# Side-chain edits at the interface of a minibinder with chorismate mutase

The starting design is a helical minibinder of 88 residues, modelled against a type II chorismate mutase from Cyanophyceae.

Target sequence: MEAMNRLEGFRQEIDDVDSQIVEALAKRFEIAKRVADFKKQQGIPMMQPDRVEAVKQRRRELGTQHGLDGEFMVALYSLIIQETCRVEDEIIEAQG

Starting binder sequence: SNEAEDAIEGLVEEAERVRAEQDAKIAGAKDEGDRRALEAQKALAMAVYADELDDLLDIIEAEEERMGEGGDTSRLDDLEARIKRLNQ

Modelled complex:
Amino acid sequence: MEAMNRLEGFRQEIDDVDSQIVEALAKRFEIAKRVADFKKQQGIPMMQPDRVEAVKQRRRELGTQHGLDGEFMVALYSLIIQETCRVEDEIIEAQG
Amino acid sequence: SNEAEDAIEGLVEEAERVRAEQDAKIAGAKDEGDRRALEAQKALAMAVYADELDDLLDIIEAEEERMGEGGDTSRLDDLEARIKRLNQ
């Protein structure tokens, strides 16, 4: 009984943290959409490859400072950047 | 253009508000462990803006070059400085 109650408490803590992660990602993509719309209006290209690499390295360093695996952080932010690019492409390709 | 500068400034102002909110939370930390957790939260919150603001720096620098010596770049210079402070 006590062990089961403690496990459920841990599950609730994880669920709360997962909600914060999702909310931060949603905000990040919201900002990316506003920037993409601006770039479309100005005829400006997407983020360049060397800047993408700089982003990944900054996130590797951030993760290791907080005790997270650097390769995991690079993989995570590679997925985040990939989705950001997909969202930006949808906005740039829209006709109006 | 004014629309471009307005859009950039709106994002910079939003990021500055978030940083101030996070700094206030850190200032209220009850111990070193709490402070480190709040600093991690600030880092994640600011990371939401950092990549896009840094990309916009390239746009600002290109516009300043286009305007040249004779252009009034004071608003763009201010936005550039603010973005650089946010990314420190």

The binder meets the target with its first two helices. On helix 1, Ala4 and Ala7 rest against target Phe38, Leu11 touches target Ile31, and Glu14 pairs with target Lys27 and Arg34. Helix 2 runs from target His66 at one end of the site to the loop residue Ile44 at the other. Along the way it presents Val48, Tyr49, Leu56 and Ile59 for packing, and a series of aspartates to the target's basic side chains.

All structures and outcomes described here are computed, and none reflects a measured affinity. Each edit is made to the binder, and each design is compared with the best design so far.

## The central arginines and the surface around target Ile31

The edit p.Asp51Lys, in helix 2, is predicted to be strongly deleterious. Asp51 forms salt bridges with target Arg28, Arg58 and Arg59 and lies against Val55, whereas the lysine design cannot be placed reliably on the target. A positive charge facing this arginine cluster probably turns attraction into repulsion.

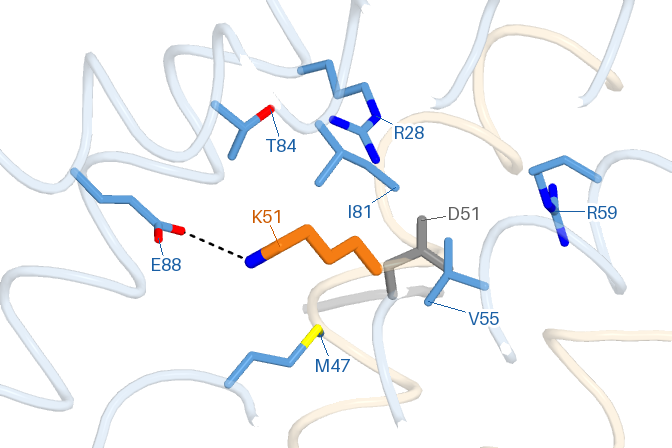
The p.Asp51Lys site with target Arg28, Val55 and Arg59, showing the old side chain in gray, the new one in orange and target residues in blue. In every panel, a dashed line is a polar contact in that particular model; the text counts only contacts that most of the models share.

The design with p.Tyr49Met, also in helix 2, underperforms the start in silico. Tyr49 covers target Ile31, and with methionine the binding arrangement becomes uncertain. A flexible chain may replace the broad, rigid ring poorly at this hydrophobic spot.

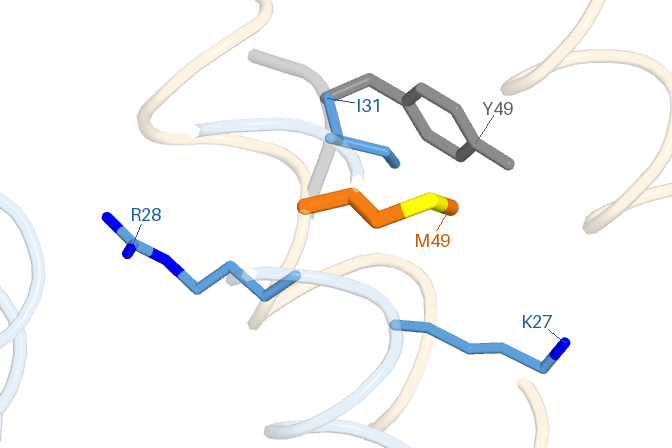
Close-up of p.Tyr49Met with target Lys27, Arg28 and Ile31.

In helix 1, p.Glu14Ile is computed to be unfavorable. The glutamate bridges to target Lys27 and Arg34, while the isoleucine design has no well-defined placement. Loss of the charge pairing is a likely cause.

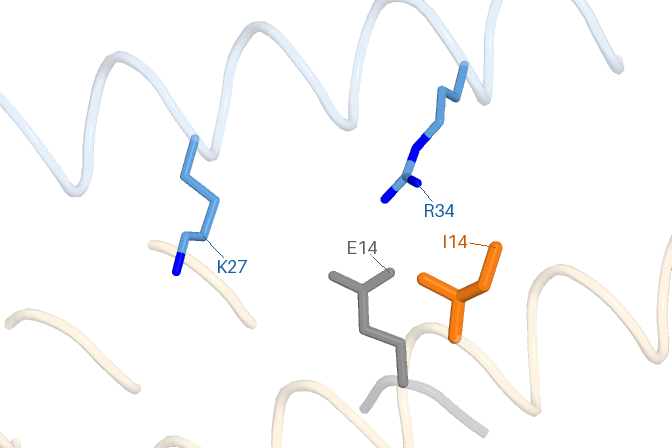
The p.Glu14Ile site beside target Lys27 and Arg34.

One turn earlier, p.Leu11Arg is predicted to destabilize the complex greatly. Leu11 makes a nonpolar contact with target Ile31, and no dependable model of the complex emerges with arginine. The edit plausibly forces a charge against a hydrophobic surface whose surroundings are already positive.

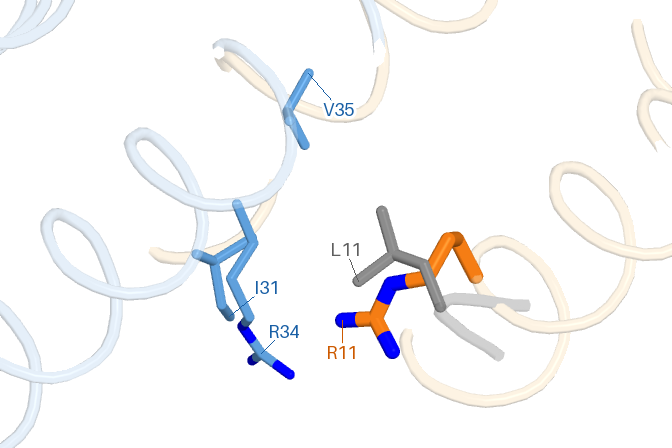
View of p.Leu11Arg with target Ile31, Arg34 and Val35.

## Along helix 2 and the basic flanks of the site

Farther along helix 2, p.Ile59Met is inferior by the score. Ile59 sits against target Phe38 and Ile44. The methionine design is too uncertainly positioned to assign contacts, although its longer, unbranched side chain may fit this space less well.

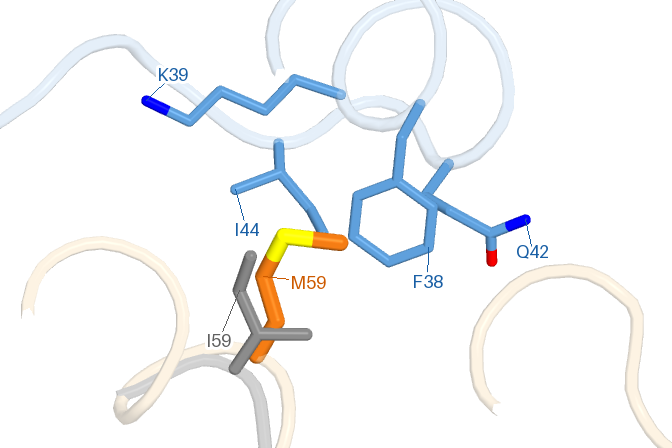
The p.Ile59Met variant laid onto the earlier design's pose, with target Phe38, Lys39, Gln42 and Ile44.

The helix 2 edit p.Asp54Gln is predicted to be deleterious. Asp54 engages target Arg51 through a salt bridge and a hydrogen bond involving the backbone, and the glutamine design yields no trustworthy arrangement. Because glutamine is polar but neutral, the result suggests that the charge matters here.

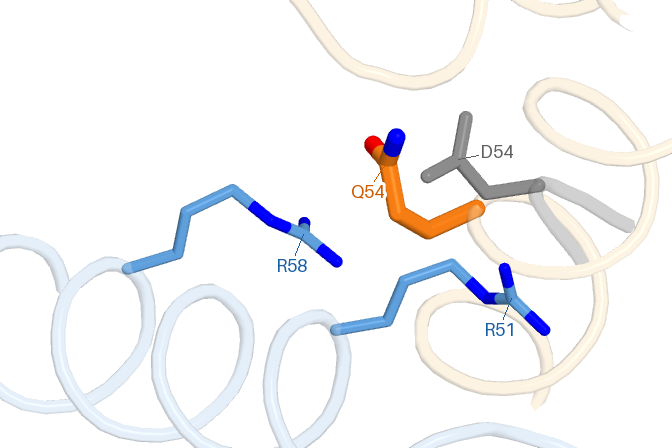
Close-up of p.Asp54Gln with target Arg51 and Arg58.

A design combining p.Val48Asp and p.Asp54Trp is computed to be highly unfavorable. In the start, Val48 lies against target Lys27 and Arg28, and Asp54 pairs with target Arg51. With both edits, the binder's position is unresolved. Putting a charge at a packing position and removing one from a salt bridge could each be costly, and this design does not separate their effects.

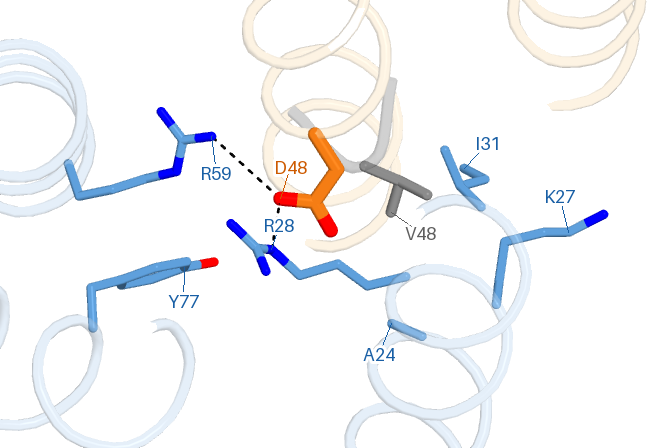
The p.Val48Asp site with target Ala24, Lys27, Arg28 and Ile31.

Back in helix 1, p.Glu14Asp underperforms the starting design in silico. Aspartate retains the charge that Glu14 offers to target Lys27 and Arg34, yet the complex is no longer modelled with confidence. The side chain is shorter by one methylene group, so reach may matter as well as charge.

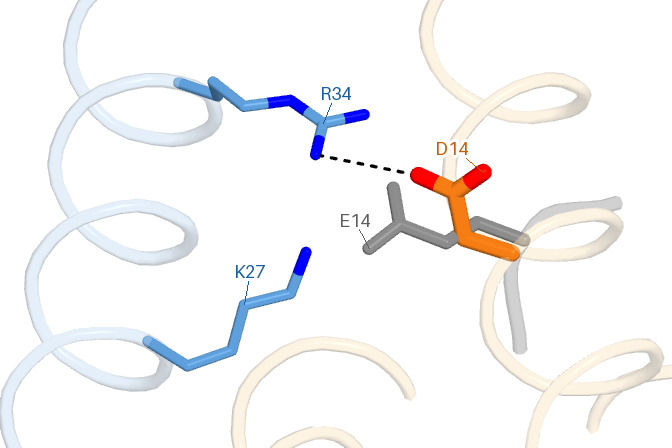
View of p.Glu14Asp with target Lys27 and Arg34.

## Target Phe38 and the adjoining loop

The edit p.Ile59Val is predicted to be beneficial, and it replaces the start as the best design so far. Valine keeps the contact with target Ile44 but gives up the one with Phe38, while binder Asp54 comes to rest against target Arg58. Taken with the methionine result, this suggests that a compact, branched side chain lets helix 2 settle more comfortably.

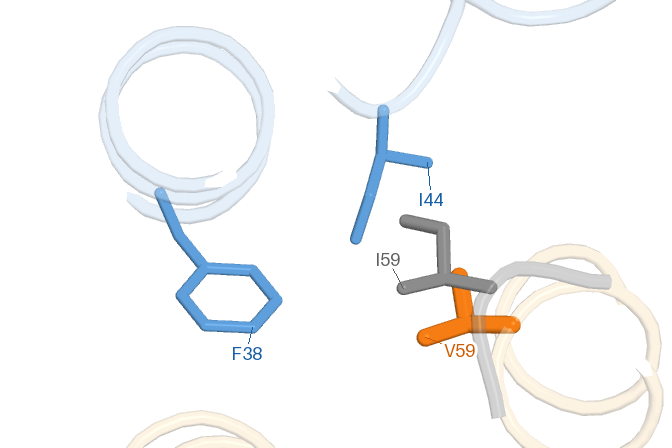
The p.Ile59Val site with target Phe38 and Ile44.

At the neighboring position, p.Asp58Glu is predicted to be neutral and is not carried forward. Either acid lies against target Arg51 and forms a salt bridge with it, which may explain why the extra length is tolerated. Binder Leu56 gains a contact with target Phe38, without evident benefit.

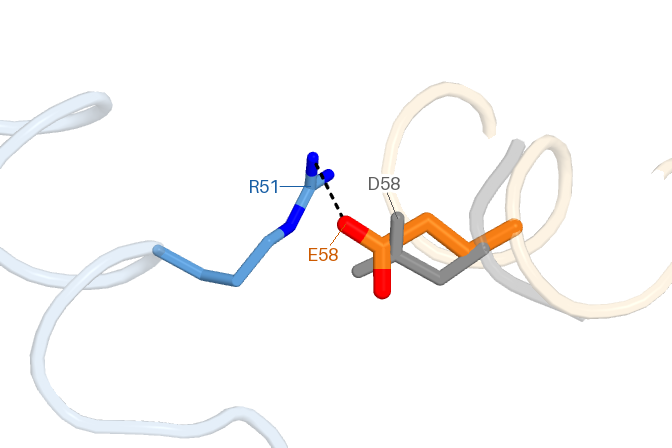
Close-up of p.Asp58Glu with target Arg51.

Added to the Val59 design, p.Ala62Ile is superior by the score and is retained. Ala62, on helix 2, has no consistent contact with the target, whereas isoleucine reaches target Ile44. Binder Val59 also meets target Phe38, and binder Arg66 forms hydrogen bonds to the backbone of target Gln42 and Gly43. The larger hydrophobic group appears to extend the interface along the loop.

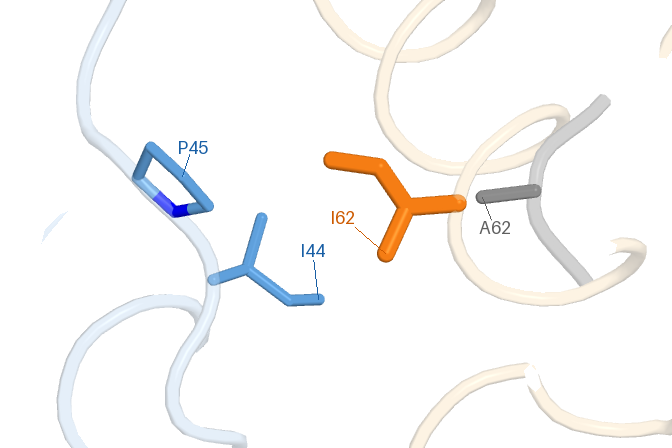
View of p.Ala62Ile with target Ile44 and Pro45.

In helix 1, p.Ala7Phe is predicted to stabilize the complex. Alanine touches only target Phe38, but phenylalanine spreads across Arg34, Val35 and Phe38. The added packing presumably outweighs the loss of the hydrogen bond from binder Arg66 to target Gly43. The best design so far now carries Phe7, Val59 and Ile62.

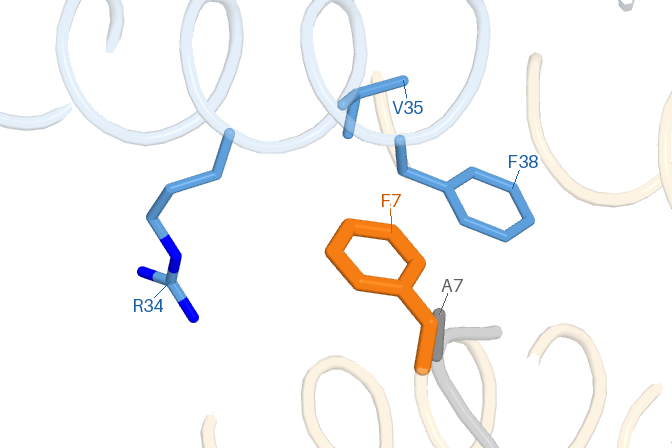
The p.Ala7Phe site with target Arg34, Val35 and Phe38.

## Around target Arg34, Arg51 and Arg58

On this background, p.Asp54Trp alone is computed to be unfavorable. Asp54 here forms a salt bridge with target Arg58, while tryptophan only grazes Arg51 and Arg58. Binder Gln41 gains a hydrogen bond to target Gln20, but binder Phe7, Leu11 and Val48 lose contact with target Arg34, Ile31 and Ala24, respectively. As with glutamine, the missing negative charge is a likely cause, and the bulky ring supplies little packing in exchange.

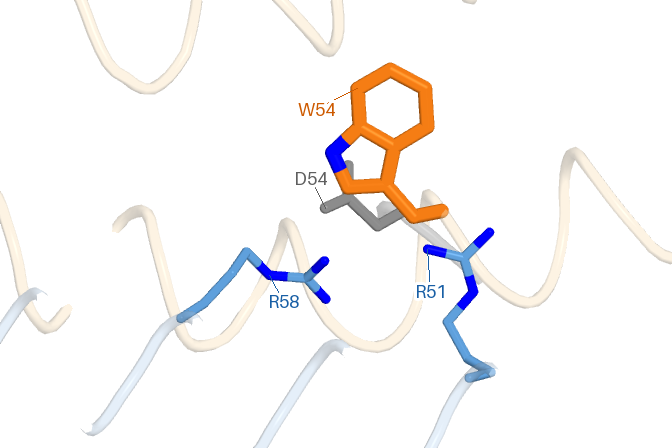
Close-up of p.Asp54Trp with target Arg51 and Arg58.

The design with p.Glu14Arg is inferior by the score. The salt bridges to target Lys27 and Arg34 disappear, and the new arginine places its positive charge near Arg34. Together with the isoleucine and aspartate results, this points to a preference for an acid of glutamate's length.

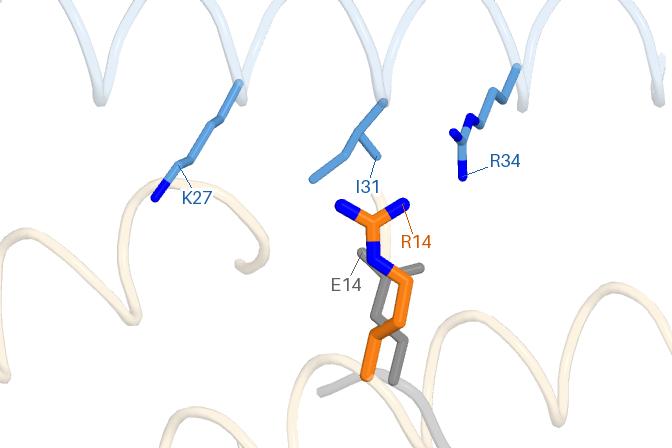
View of p.Glu14Arg with target Lys27, Ile31 and Arg34.

The paired helix 2 edits p.Ala50Val and p.Asp58Ile are predicted to be beneficial, and both are carried forward. Ala50 only brushes target Arg58 and Arg59, whereas valine packs against Arg58. Ile58 gives up the aspartate's salt bridge to target Arg51 and finds no lasting partner on the target.

Elsewhere, binder Ala40, Ala43 and Ala47 settle against target His66, Leu62 and Arg59, respectively, although Ala47 loses its backbone hydrogen bond with Arg59. Binder Leu11 and Leu44 lose their contacts with target Ile31 and Ala24. Valine may exploit the nonpolar stem of the arginine, but neither edit is tested alone, so the gain belongs to the pair.

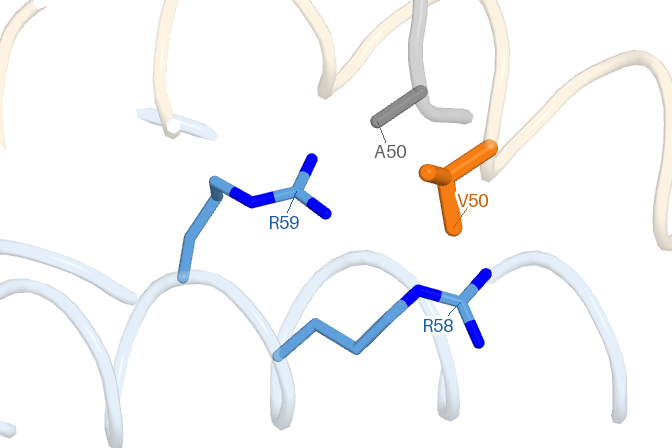
The p.Ala50Val site with target Arg58 and Arg59.

## The middle of helix 2

The edit p.Asp51Met is predicted to destabilize the complex severely. Methionine packs against target Arg28, Val55 and Ile81 but cannot reproduce the aspartate's salt bridges to Arg28, Arg58 and Arg59. Binder Leu44 gains contacts with target Gln20 and Ala24, as does binder Val48 with Ala24, while binder Ala40, Ala43 and Ala47 lose their packing. Hydrophobic contact seems a poor substitute for charge pairing in this cluster.

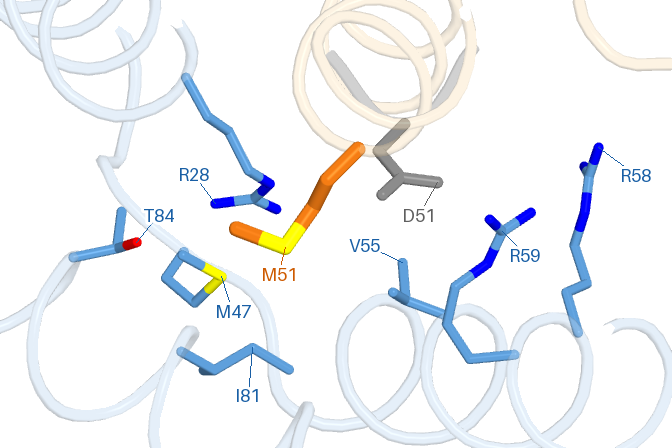
Close-up of p.Asp51Met with target Arg28, Val55, Arg58, Arg59 and Ile81.

At the next position, p.Glu52Pro is computed to be highly unfavorable. Glu52 lies against target Val35, and proline touches Ile31 instead. Binder Leu11, Leu44 and Val48 gain contacts, but the packing of Ala40, Ala43 and Ala47 is again lost. Proline lacks the amide hydrogen needed for helical hydrogen bonding, so it probably distorts helix 2 immediately beside Asp51.

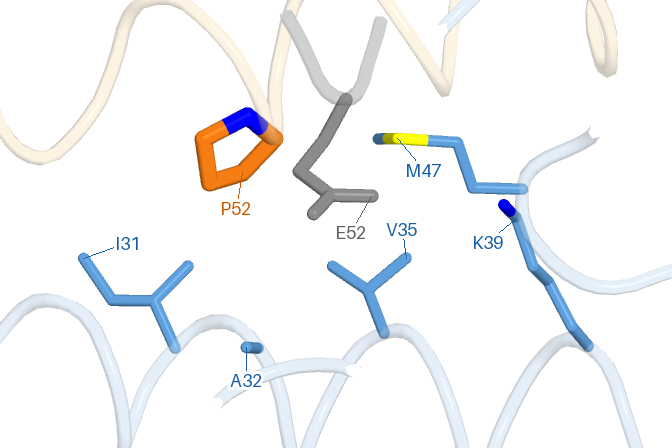
View of p.Glu52Pro with target Ile31, Ala32 and Val35.

The design with p.Asp51Glu underperforms in silico by a wide margin. Glutamate keeps the salt bridges to target Arg28 and Arg59 and the contact with Val55, but misses Arg58. Binder Asp55 gains a salt bridge to target Arg51, while binder Ala43 and Ala47 lose their packing. Since the charge is unchanged, the cluster appears to favor the shorter geometry of aspartate.

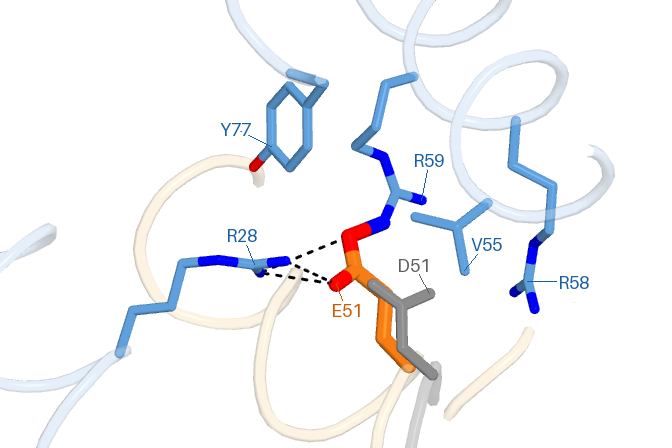
The p.Asp51Glu site with target Arg28, Val55, Arg58 and Arg59.

The edit p.Glu52Phe is predicted to be deleterious. Where glutamate meets only target Val35, the ring contacts Arg28, Ile31, Ala32 and Val35, and binder Leu11 and Leu44 gain contacts too. However, binder Ala40, Ala43 and Ala47 no longer rest on target His66, Leu62 and Arg59. The bulky ring may shift the helix, gaining local packing at the expense of the fit farther along.

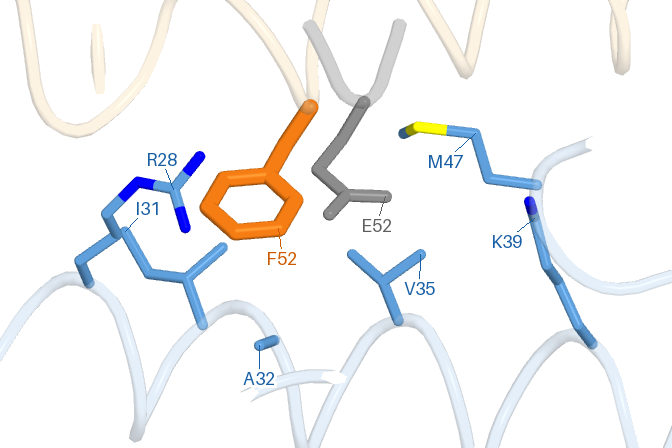
Close-up of p.Glu52Phe with target Arg28, Ile31, Ala32 and Val35.

## The interface as a whole

The best design overall carries p.Ala7Phe, p.Ala50Val, p.Asp58Ile, p.Ile59Val and p.Ala62Ile. It is far superior to the start by the score, and its interface is predicted with confidence.

Final binder sequence: SNEAEDFIEGLVEEAERVRAEQDAKIAGAKDEGDRRALEAQKALAMAVYVDELDDLLIVIEIEEERMGEGGDTSRLDDLEARIKRLNQ

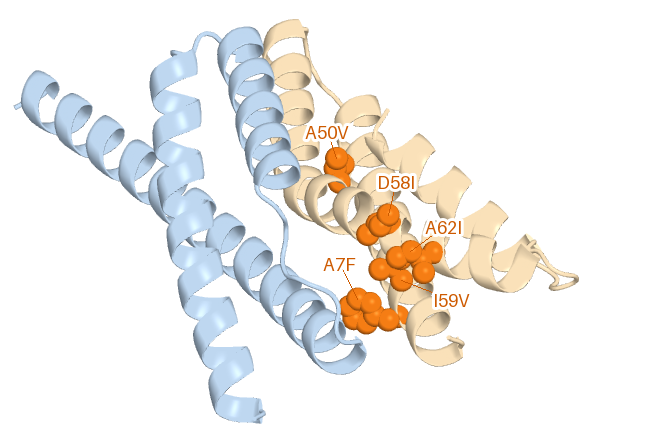
The whole final complex, with the target in pale blue, the binder in pale orange and the side chains that differ from the start as orange spheres.

The predictions favor a binder that meets this target's basic residues with acids of suitable length. Asp51, facing target Arg28, Arg58 and Arg59, is especially sensitive, as even glutamate is a very poor replacement. Glu14 is preferred opposite target Lys27 and Arg34, and Asp54 near target Arg51 and Arg58. The acid at position 58 is dispensable, at least alongside Val50.

Around these charges, the predictions favor hydrophobic side chains sized to their sites: Phe7 over target Val35 and Phe38, Tyr49 on target Ile31, and a compact Val59 at target Ile44. Val50, against target Arg58, is favored in combination with Ile58. Isoleucine is preferred to alanine at position 62, although its loop contact is not among those seen in the final model.

The predictions disfavor positive charge at binder positions 11, 14 and 51, neutral replacements for the acids at 14, 51 and 54, and proline or phenylalanine at 52. Added packing appears most useful where it preserves the central salt bridges and the seating of helix 2.